Student: The starting design is a 94-residue minibinder against a thioredoxin-dependent peroxiredoxin from Alphaproteobacteria.

Target: MKFAIPFVAASLALGFATPAMAALKVGDTAPNFTTEAALGGKTHSFTLATALKKGPVVLYFFPAAFTSGCTAEAHAFAEAAADFEKQGATLIGLTAGNAERIKEFSSVECRDKFPVGLATPATISGYDVALPQKAGWTNRTSYVIGTNGKIAYVLSEMKPEGHITGTLAAVKALKAKKG

Starting binder: MSEEEARRQLLQLFRAFLLPGEAERELESVVRIAGSAEELYQMFKTGDPRLKDLLIELAAREPDPEVREYKKRFYMDAFGVDEEALERAIREAQ

Predicted complex (target, then binder):
């Protein structure tokens, strides 16, 4: 006499097979955070949830203050800052590399056009932006976060090209959908 | 790890700090003095102190002061090379 074998055990293994991606995906909940952010030679407390009450947030992570790639990216975001504001979006950069120089970097290279703050370990982990080659630092990843607190756009790319244009296009697309 | 894979991993690290073009050129310079990308990657991964000495030498040999300054900044930031050691070696070579 042969028994029917219960099917149940195979289903549980599939739930753990999904590997973590290098960044959060569109539709994921953006983790809240509070950090000190520098703008205009002064620091202020920045809280994501508070900023989202005003509009979408463009949150970009960059590896370190005052490296040539990060400086070029900061210049391009600074040039576009008025365009983001026109779309009702808040722009903020977060980094952990050369963090003692964030205040100087915000004035010199970001040209006082947008705030720059510390990416804390909890924020780095929550946004999945760790740089594998340098412990404690972030990779180069840009997010657009909608007012509903969900990731609307992500670009995770170590080259600085595309981060400004991609985030601006995503903010415009969010505004068009609301309109 | 293959030589090609080591190059890819190192290039991602260099691109965290350097512009396109700069990252490729600098990687070739450091690979050349380290012997291979596999050897460079191993030195980096294990924290081999010889890596910092090689980078100081590369900065000190650089005749272009603008390129020398970005090498100095990059080696400090990416590899933790001591600023005083870099500045001393540059002064002695100039």
């Amino acid at each position: 006499m042969k028994f029917a074998i219960p099917f149940v055990a195979a289903s549980l293994a599939l739930g753990f097979a999904t590997p973590a991606m290098a960044a959060l995906k569109v539709g994921d909940t953006a983790p809240n955070f509070t950090t000190e952010a520098a703008l205009g030679g002064k620091t202020h407390s920045f809280t994501l949830a508070t900023a989202l009450k005003k509009g979408p947030v463009v949150l970009y992570f960059f590896p370190a203050a005052f490296t040539s790639g990060c400086t070029a990216e900061a210049h391009a975001f600074a040039e576009a800052a008025a365009d983001f504001e026109k779309q009702g979006a808040t722009l903020i950069g977060l980094t952990a590399g050369n963090a003692e120089r964030i205040k100087e970097f915000s004035s010199v290279e970001c040209r006082d056009k947008f705030p720059v703050g510390l990416a804390t370990p909890a924020t780095i982990s929550g946004y999945d932006v760790a740089l594998p080659q340098k412990a404690g630092w972030t990779n180069r990843t840009s997010y657009v976060i909608g007012t509903n607190g969900k990731i609307a756009y992500v670009l995770s790319e170590m080259k600085p090209e595309g981060h400004i244009t991609g985030t601006l296009a995503a903010v415009k697309a969010l505004k068009a959908k609301k309109g | 790890m293959s030589e090609e894979e080591a190059r890819r991993q190192l290039l991602q690290l260099f691109r965290a700090f350097l512009l396109p073009g700069e990252a490729e050129r600098e990687l070739e310079s450091v690979v050349r003095i380290a012997g291979s990308a596999e050897e460079l990657y191993q030195m980096f991964k294990t924290g081999d102190p010889r890596l910092k000495d090689l980078l100081i030498e590369l900065a000190a040999r650089e005749p272009d002061p603008e390129v020398r300054e970005y090498k100095k900044r990059f080696y400090m930031d990416a590899f933790g090379v001591d600023e005083e050691a870099l500045e001393r070696a540059i002064r002695e070579a100039q």

How does it sit?

Tutor: All structures and binding effects here are computed predictions, not laboratory measurements. On the binder's first helix, Q9 and L13 meet target Q133, R15 reaches R140 and K159, and A16 rests on P63. Binder F17 lies against T67 and W137, while its backbone hydrogen-bonds to S68 and G69. In the second helix, P20 touches target P160 and E22 hydrogen-bonds to S68. Binder F44 and D77, on the third and fifth helices, meet Q133 and K134 respectively.

Student: Suppose the binder carried P20V/A78Q. What would happen to binding?

Tutor: It would probably weaken greatly, with no reliable pose. Binder P20 rests on target P160, and A78 grazes K134. Losing proline's rigidity or adding glutamine's length could be responsible, but this trial cannot separate them.

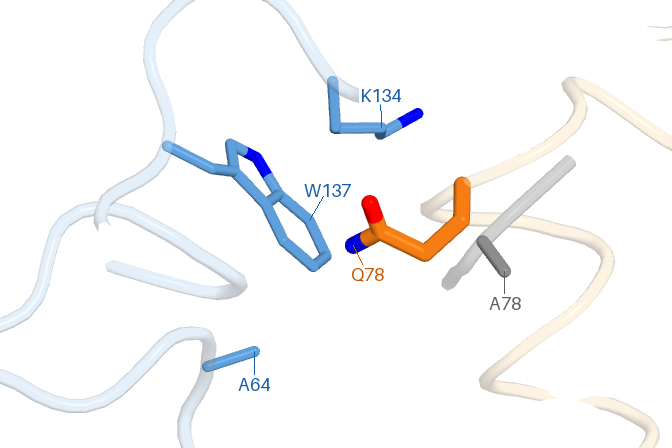
A78Q overlaid on the baseline pose near target A64, K134 and W137, with the old side chain gray, the new one orange and target residues blue. Each close-up shows one of several predicted models, with close polar atoms joined by dashes; the text goes by what most predictions agree on, which may be fewer bonds.

Student: How would you characterise the impact of A16P on the bound state?

Tutor: It is predicted to be severely destabilised, leaving the placement uncertain. Binder A16 sits against target P63. Proline lacks a backbone NH and may distort the helix just before the neighbouring hydrogen bonds to S68 and G69.

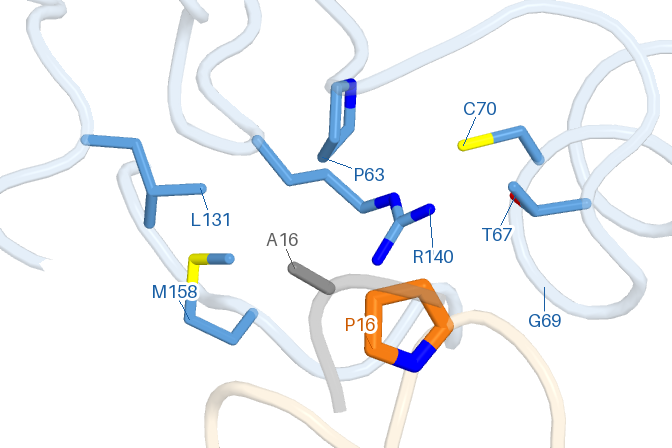
A16P overlaid on the baseline pose near target P63, T67 and G69.

Student: Does E22A leave binding better or worse than the baseline?

Tutor: Worse, in the prediction, and without a dependable pose. Alanine cannot make glutamate's hydrogen bond to target S68, which suggests that bond helps position the binder.

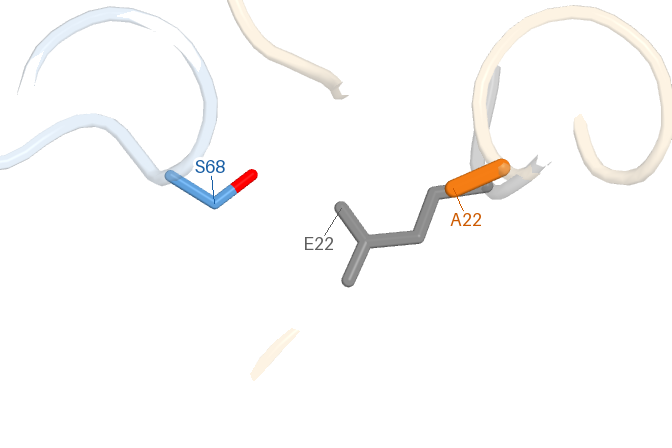
E22A beside target S68.

Student: I'm worried F17A/Y41W might wreck binding. Should I be?

Tutor: No, predicted binding improves greatly, making this the baseline. Binder A17 keeps the backbone bonds and still touches target T67 and W137, so the phenyl ring seems dispensable. W41, on the third helix, lies against Q133, where tyrosine had no lasting contact. Binder L13 also gains K134, and A16 gains W137. Less bulk at 17 and a broader ring at 41 may allow closer seating, though neither edit is isolated.

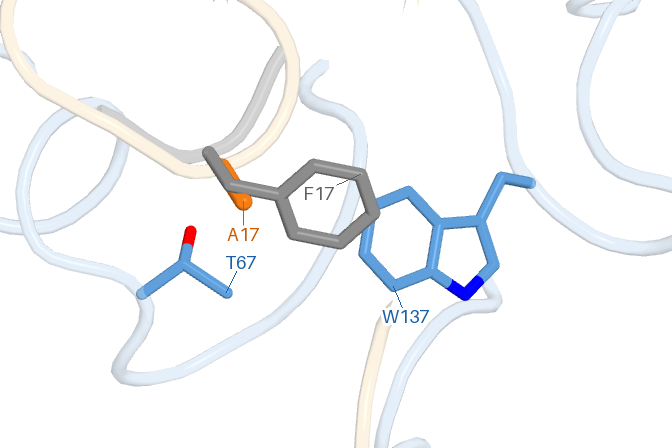
F17A beside target T67 and W137.

Student: How should E22S/W41L rank against the baseline?

Tutor: Far below it in predicted binding, with no convincing pose. Serine may be too short to reach target S68 as E22 does, and leucine offers Q133 less surface than tryptophan. Either or both could matter.

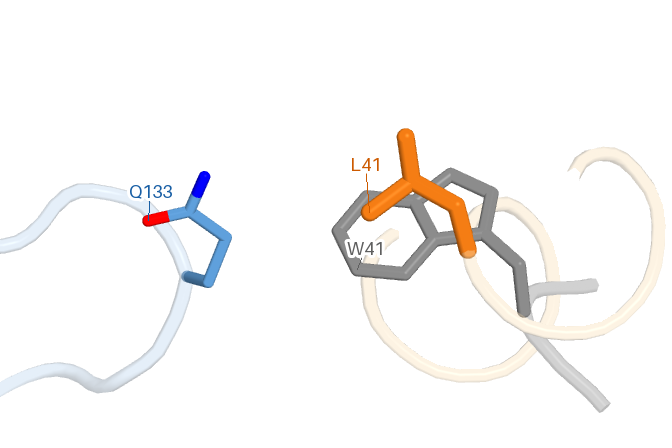
W41L beside target Q133.

Student: Would you expect D77Q/A78R to destabilise the complex?

Tutor: Yes, severely, and its computed arrangement is unreliable. In the baseline, binder D77 contacts target W137, while A78 brushes K134 and W137. The edits lengthen both side chains and shift the charge positive near a lysine, so crowding or repulsion is plausible.

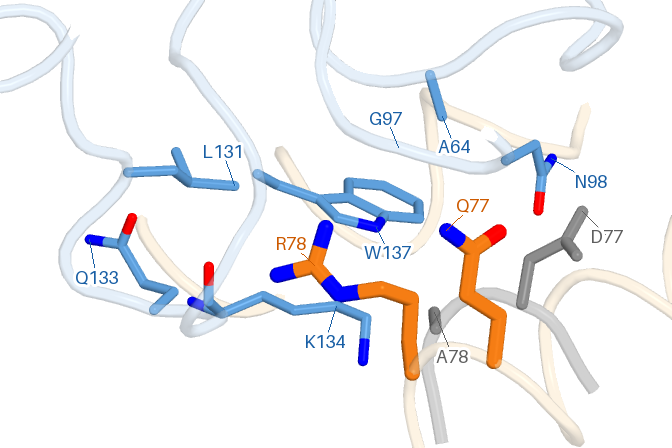
D77Q/A78R overlaid on the baseline pose near target N98, K134 and W137.

Student: Suppose we introduced L18M/F44L. What then?

Tutor: Binding would probably weaken. In the binder's loop, M18 only skims target S68 and G69, as leucine did. L44 loses phenylalanine's light touch on Q133, while binder R15 gains contact with M158. Losing the ring may matter, but these small shifts don't settle the cause.

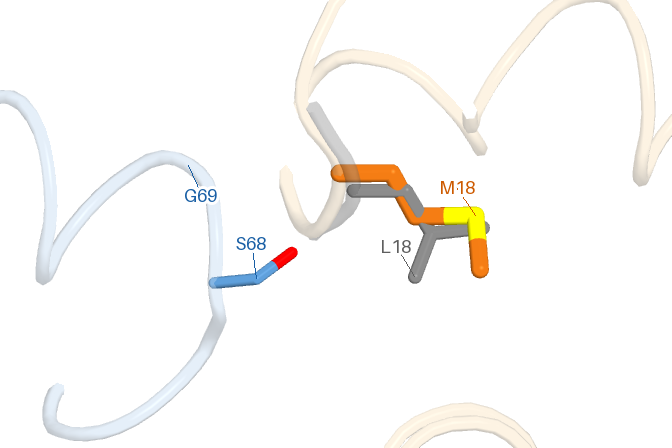
L18M beside target S68 and G69.

Student: What does A78V do to the bound state?

Tutor: It is predicted to stabilise it, and joins the baseline. Where alanine hardly reached the target, valine packs against W137 and gains a backbone hydrogen bond with K134. A compact hydrophobic branch seems to fill spare room. Binder A17 loses contact with W137, and binder R73 no longer sits close to the similarly charged target R101.

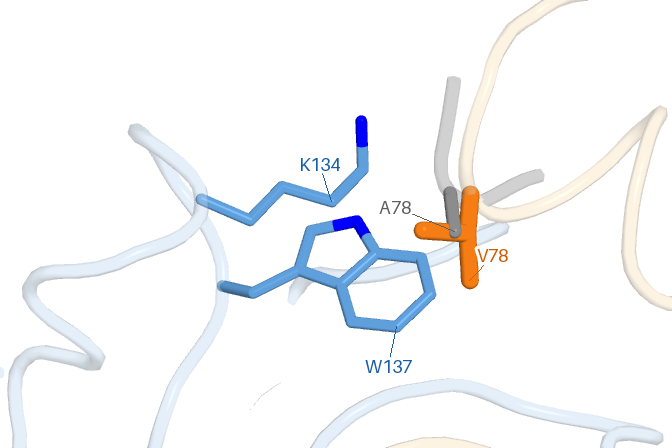
A78V beside target K134 and W137.

Student: Is binding better or worse with R15E/F44Y?

Tutor: Better, by prediction, so both edits carry forward. Binder E15 forms a salt bridge with target K159, replacing arginine's contact with M158 and backbone hydrogen bond with R140. Y44 hydrogen-bonds to the Q133 backbone, which phenylalanine's ring cannot do. Binder Q12 also gains Q133, though L19 leaves S68 and R73 returns near R101. Both new polar contacts look favourable, but their shares are unresolved.

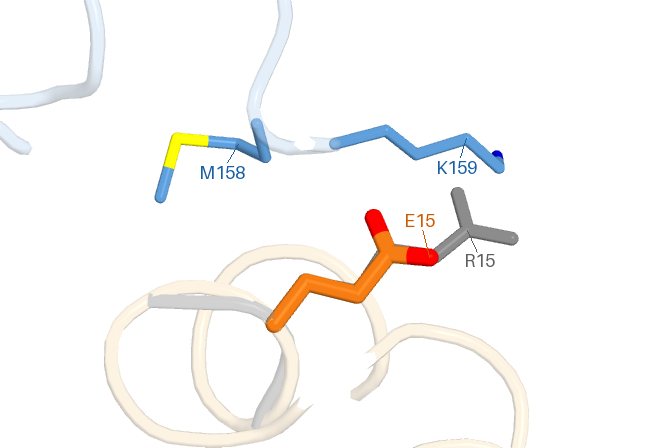
R15E beside target M158 and K159.

Student: Should I worry about R7Y/E15A?

Tutor: No, predicted binding is about unchanged, and the baseline stays. Position 7, on the first helix, has no persistent target contact with either residue. A15 gives up the K159 salt bridge and only brushes target R140 and M158, hinting that the bridge is optional.

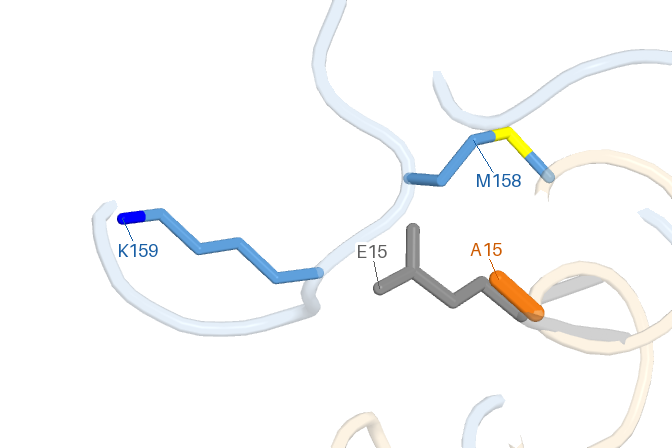
E15A beside target M158 and K159.

Student: Where does A16L/L18S rank?

Tutor: Far below the baseline in predicted binding, with no settled pose. Binder A16 nestles against target P63 and W137, where leucine may not fit. Serine also removes the hydrophobic side chain beside S68 and G69, so I cannot blame position 16 alone.

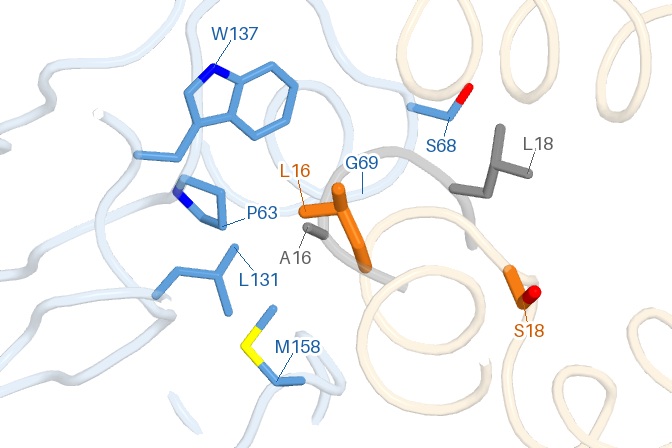
A16L/L18S near target P63, S68, G69 and W137.

Student: Would Q42R/R73Q destabilise the complex?

Tutor: No, stability likely stays about the same, and neither edit is kept. Position 42, on the third helix, stays clear of the target. Q73 removes the positive charge near target R101 without adding a contact, so that repulsion seems to cost little.

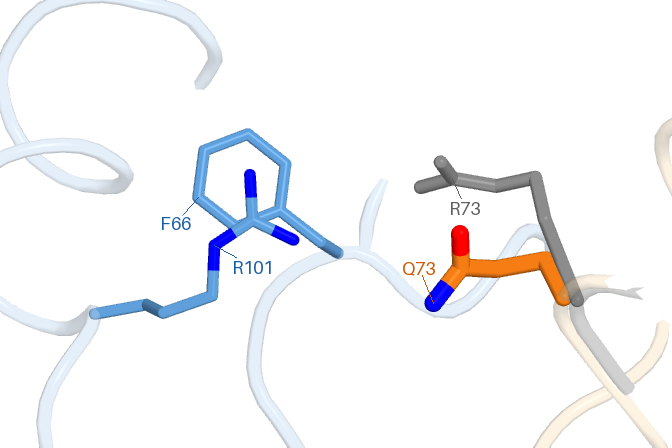
R73Q near target F66 and R101.

Student: Suppose E15A were introduced alone. What would happen?

Tutor: Probably little change in binding, so E15 stays. Alanine again trades the K159 salt bridge for glancing contact with target R140 and M158. The bridge therefore appears unnecessary, perhaps because water competes for those charges.

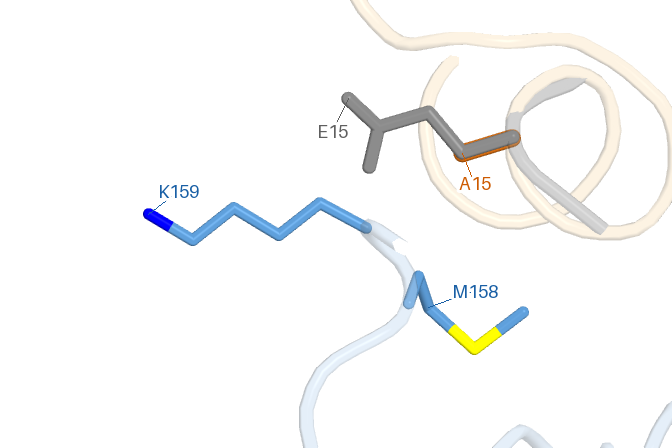
E15A alone, beside target M158 and K159.

Student: How does L13Q affect the bound state?

Tutor: It is predicted to be strongly destabilised. Leucine lies against target Q133 and K134, whereas glutamine shifts to L131 and hydrogen-bonds to the P132 backbone. Binder Q9 and Q12 both lose Q133, although Q12 picks up L131 and D77 gains a backbone bond with K134. New hydrogen bonds apparently cannot replace leucine's hydrophobic fit on this loop.

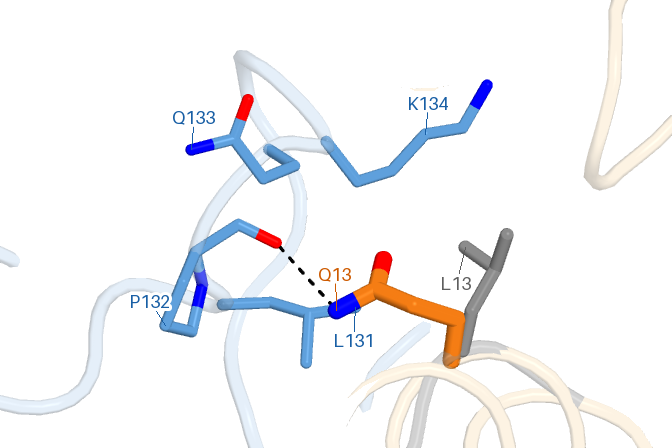
L13Q beside target L131, P132, Q133 and K134.

Student: Does A16R bind better or worse?

Tutor: Much worse, the prediction says, with no trustworthy placement. Arginine puts a long, charged chain where alanine's methyl meets target P63 and W137. Together with the proline and leucine variants, this suggests a tight spot needing a small, helix-friendly residue.

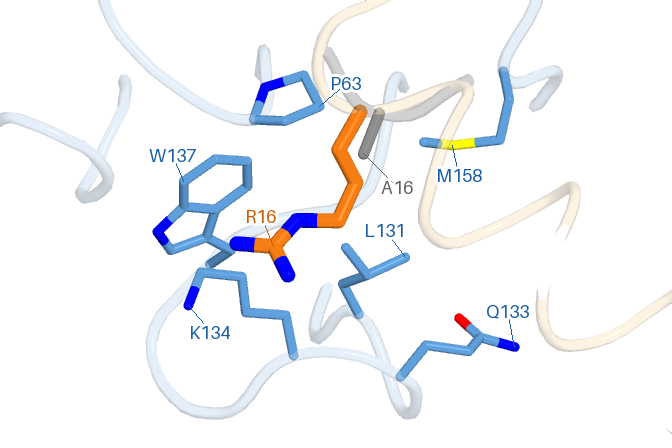
A16R overlaid on the baseline pose near target P63, W137 and M158.

Student: Is P20E/V78L anything to worry about?

Tutor: Yes, predicted binding worsens sharply, and no clear pose emerges. Binder P20 now rests on target K159 and P160. Glutamate removes its ring and brings negative charge near target E161, while leucine may overfill valine's space at K134 and W137. The two effects remain entangled.

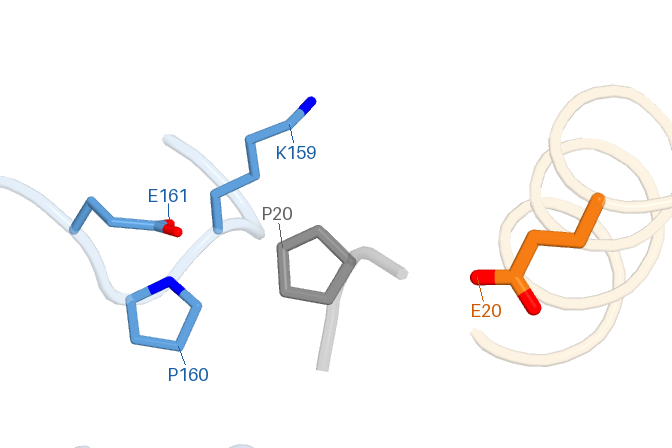
P20E overlaid on the baseline pose near target K159, P160 and E161.

Student: How would you rank E15L/Y44F?

Tutor: Level with the baseline in predicted binding, so it is not adopted. L15 swaps the salt bridge for packing against target M158 and K159, plus a backbone hydrogen bond with R140. Binder Q12 moves from Q133 to M158. F44 loses the bond to the Q133 backbone, so either that bond is worth little or leucine compensates.

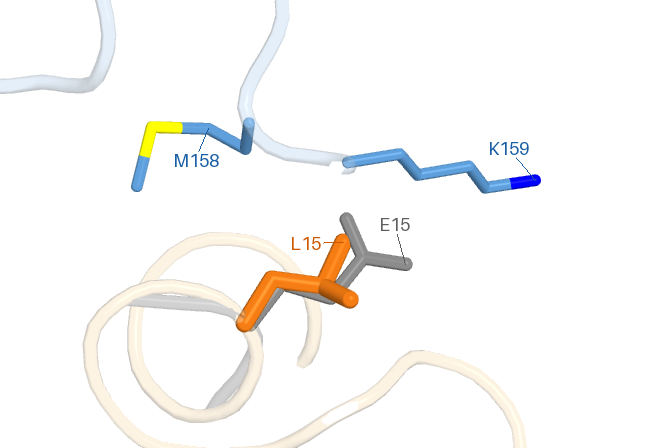
E15L beside target M158 and K159.

Student: Do you expect Q12N/Y44F to destabilise the complex?

Tutor: Yes, it is likely destabilised. The shorter N12 still touches target Q133, while F44 again loses the hydrogen bond. Asparagine suits helices less well than glutamine, and there is no L15 to compensate here, so either edit could contribute.

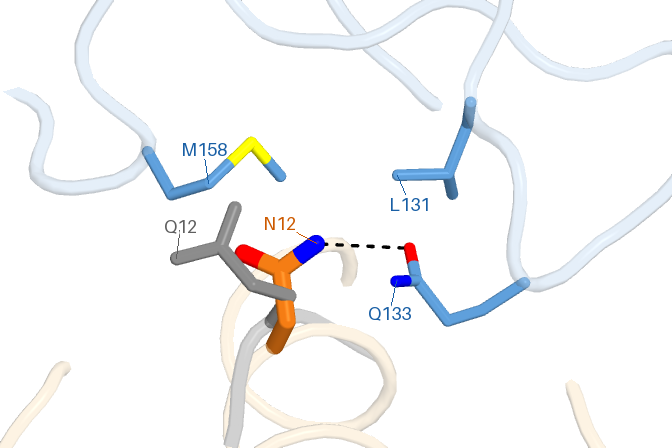
Q12N beside target L131, Q133 and M158.

Student: Which design comes out best overall?

Tutor: The one carrying R15E/F17A/Y41W/F44Y/A78V. It is predicted to bind far better than the start, with a confidently modelled interface.

Final binder: MSEEEARRQLLQLFEAALLPGEAERELESVVRIAGSAEELWQMYKTGDPRLKDLLIELAAREPDPEVREYKKRFYMDVFGVDEEALERAIREAQ

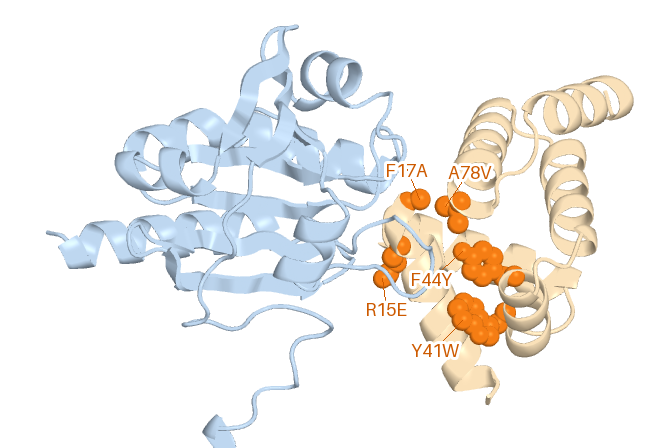
The final complex, with the target pale blue, the binder pale orange and side chains that differ from the start as orange spheres.

Student: What does this target want from a binder?

Tutor: The predictions favor a close fit at the end of the first helix: alanine at 16 against target P63 and W137, and backbone hydrogen bonds from 17, where alanine suffices, to S68 and G69. They favor glutamate at 22 for S68, hydrophobic leucine at 13 against Q133 and K134, and compact valine at 78 against W137.

Support for P20 on target P160, and for Q12, W41 and Y44 around Q133, is less direct because those positions changed only in pairs. Binder position 15 tolerates glutamate, alanine or, in a paired edit, leucine, and positions 7, 42 and 73 also appear permissive.

The predictions argue against proline or bulk at 16, glutamine at 13 and shortening 22. More tentatively, they also disfavor replacing P20 or putting anything longer than valine at 78.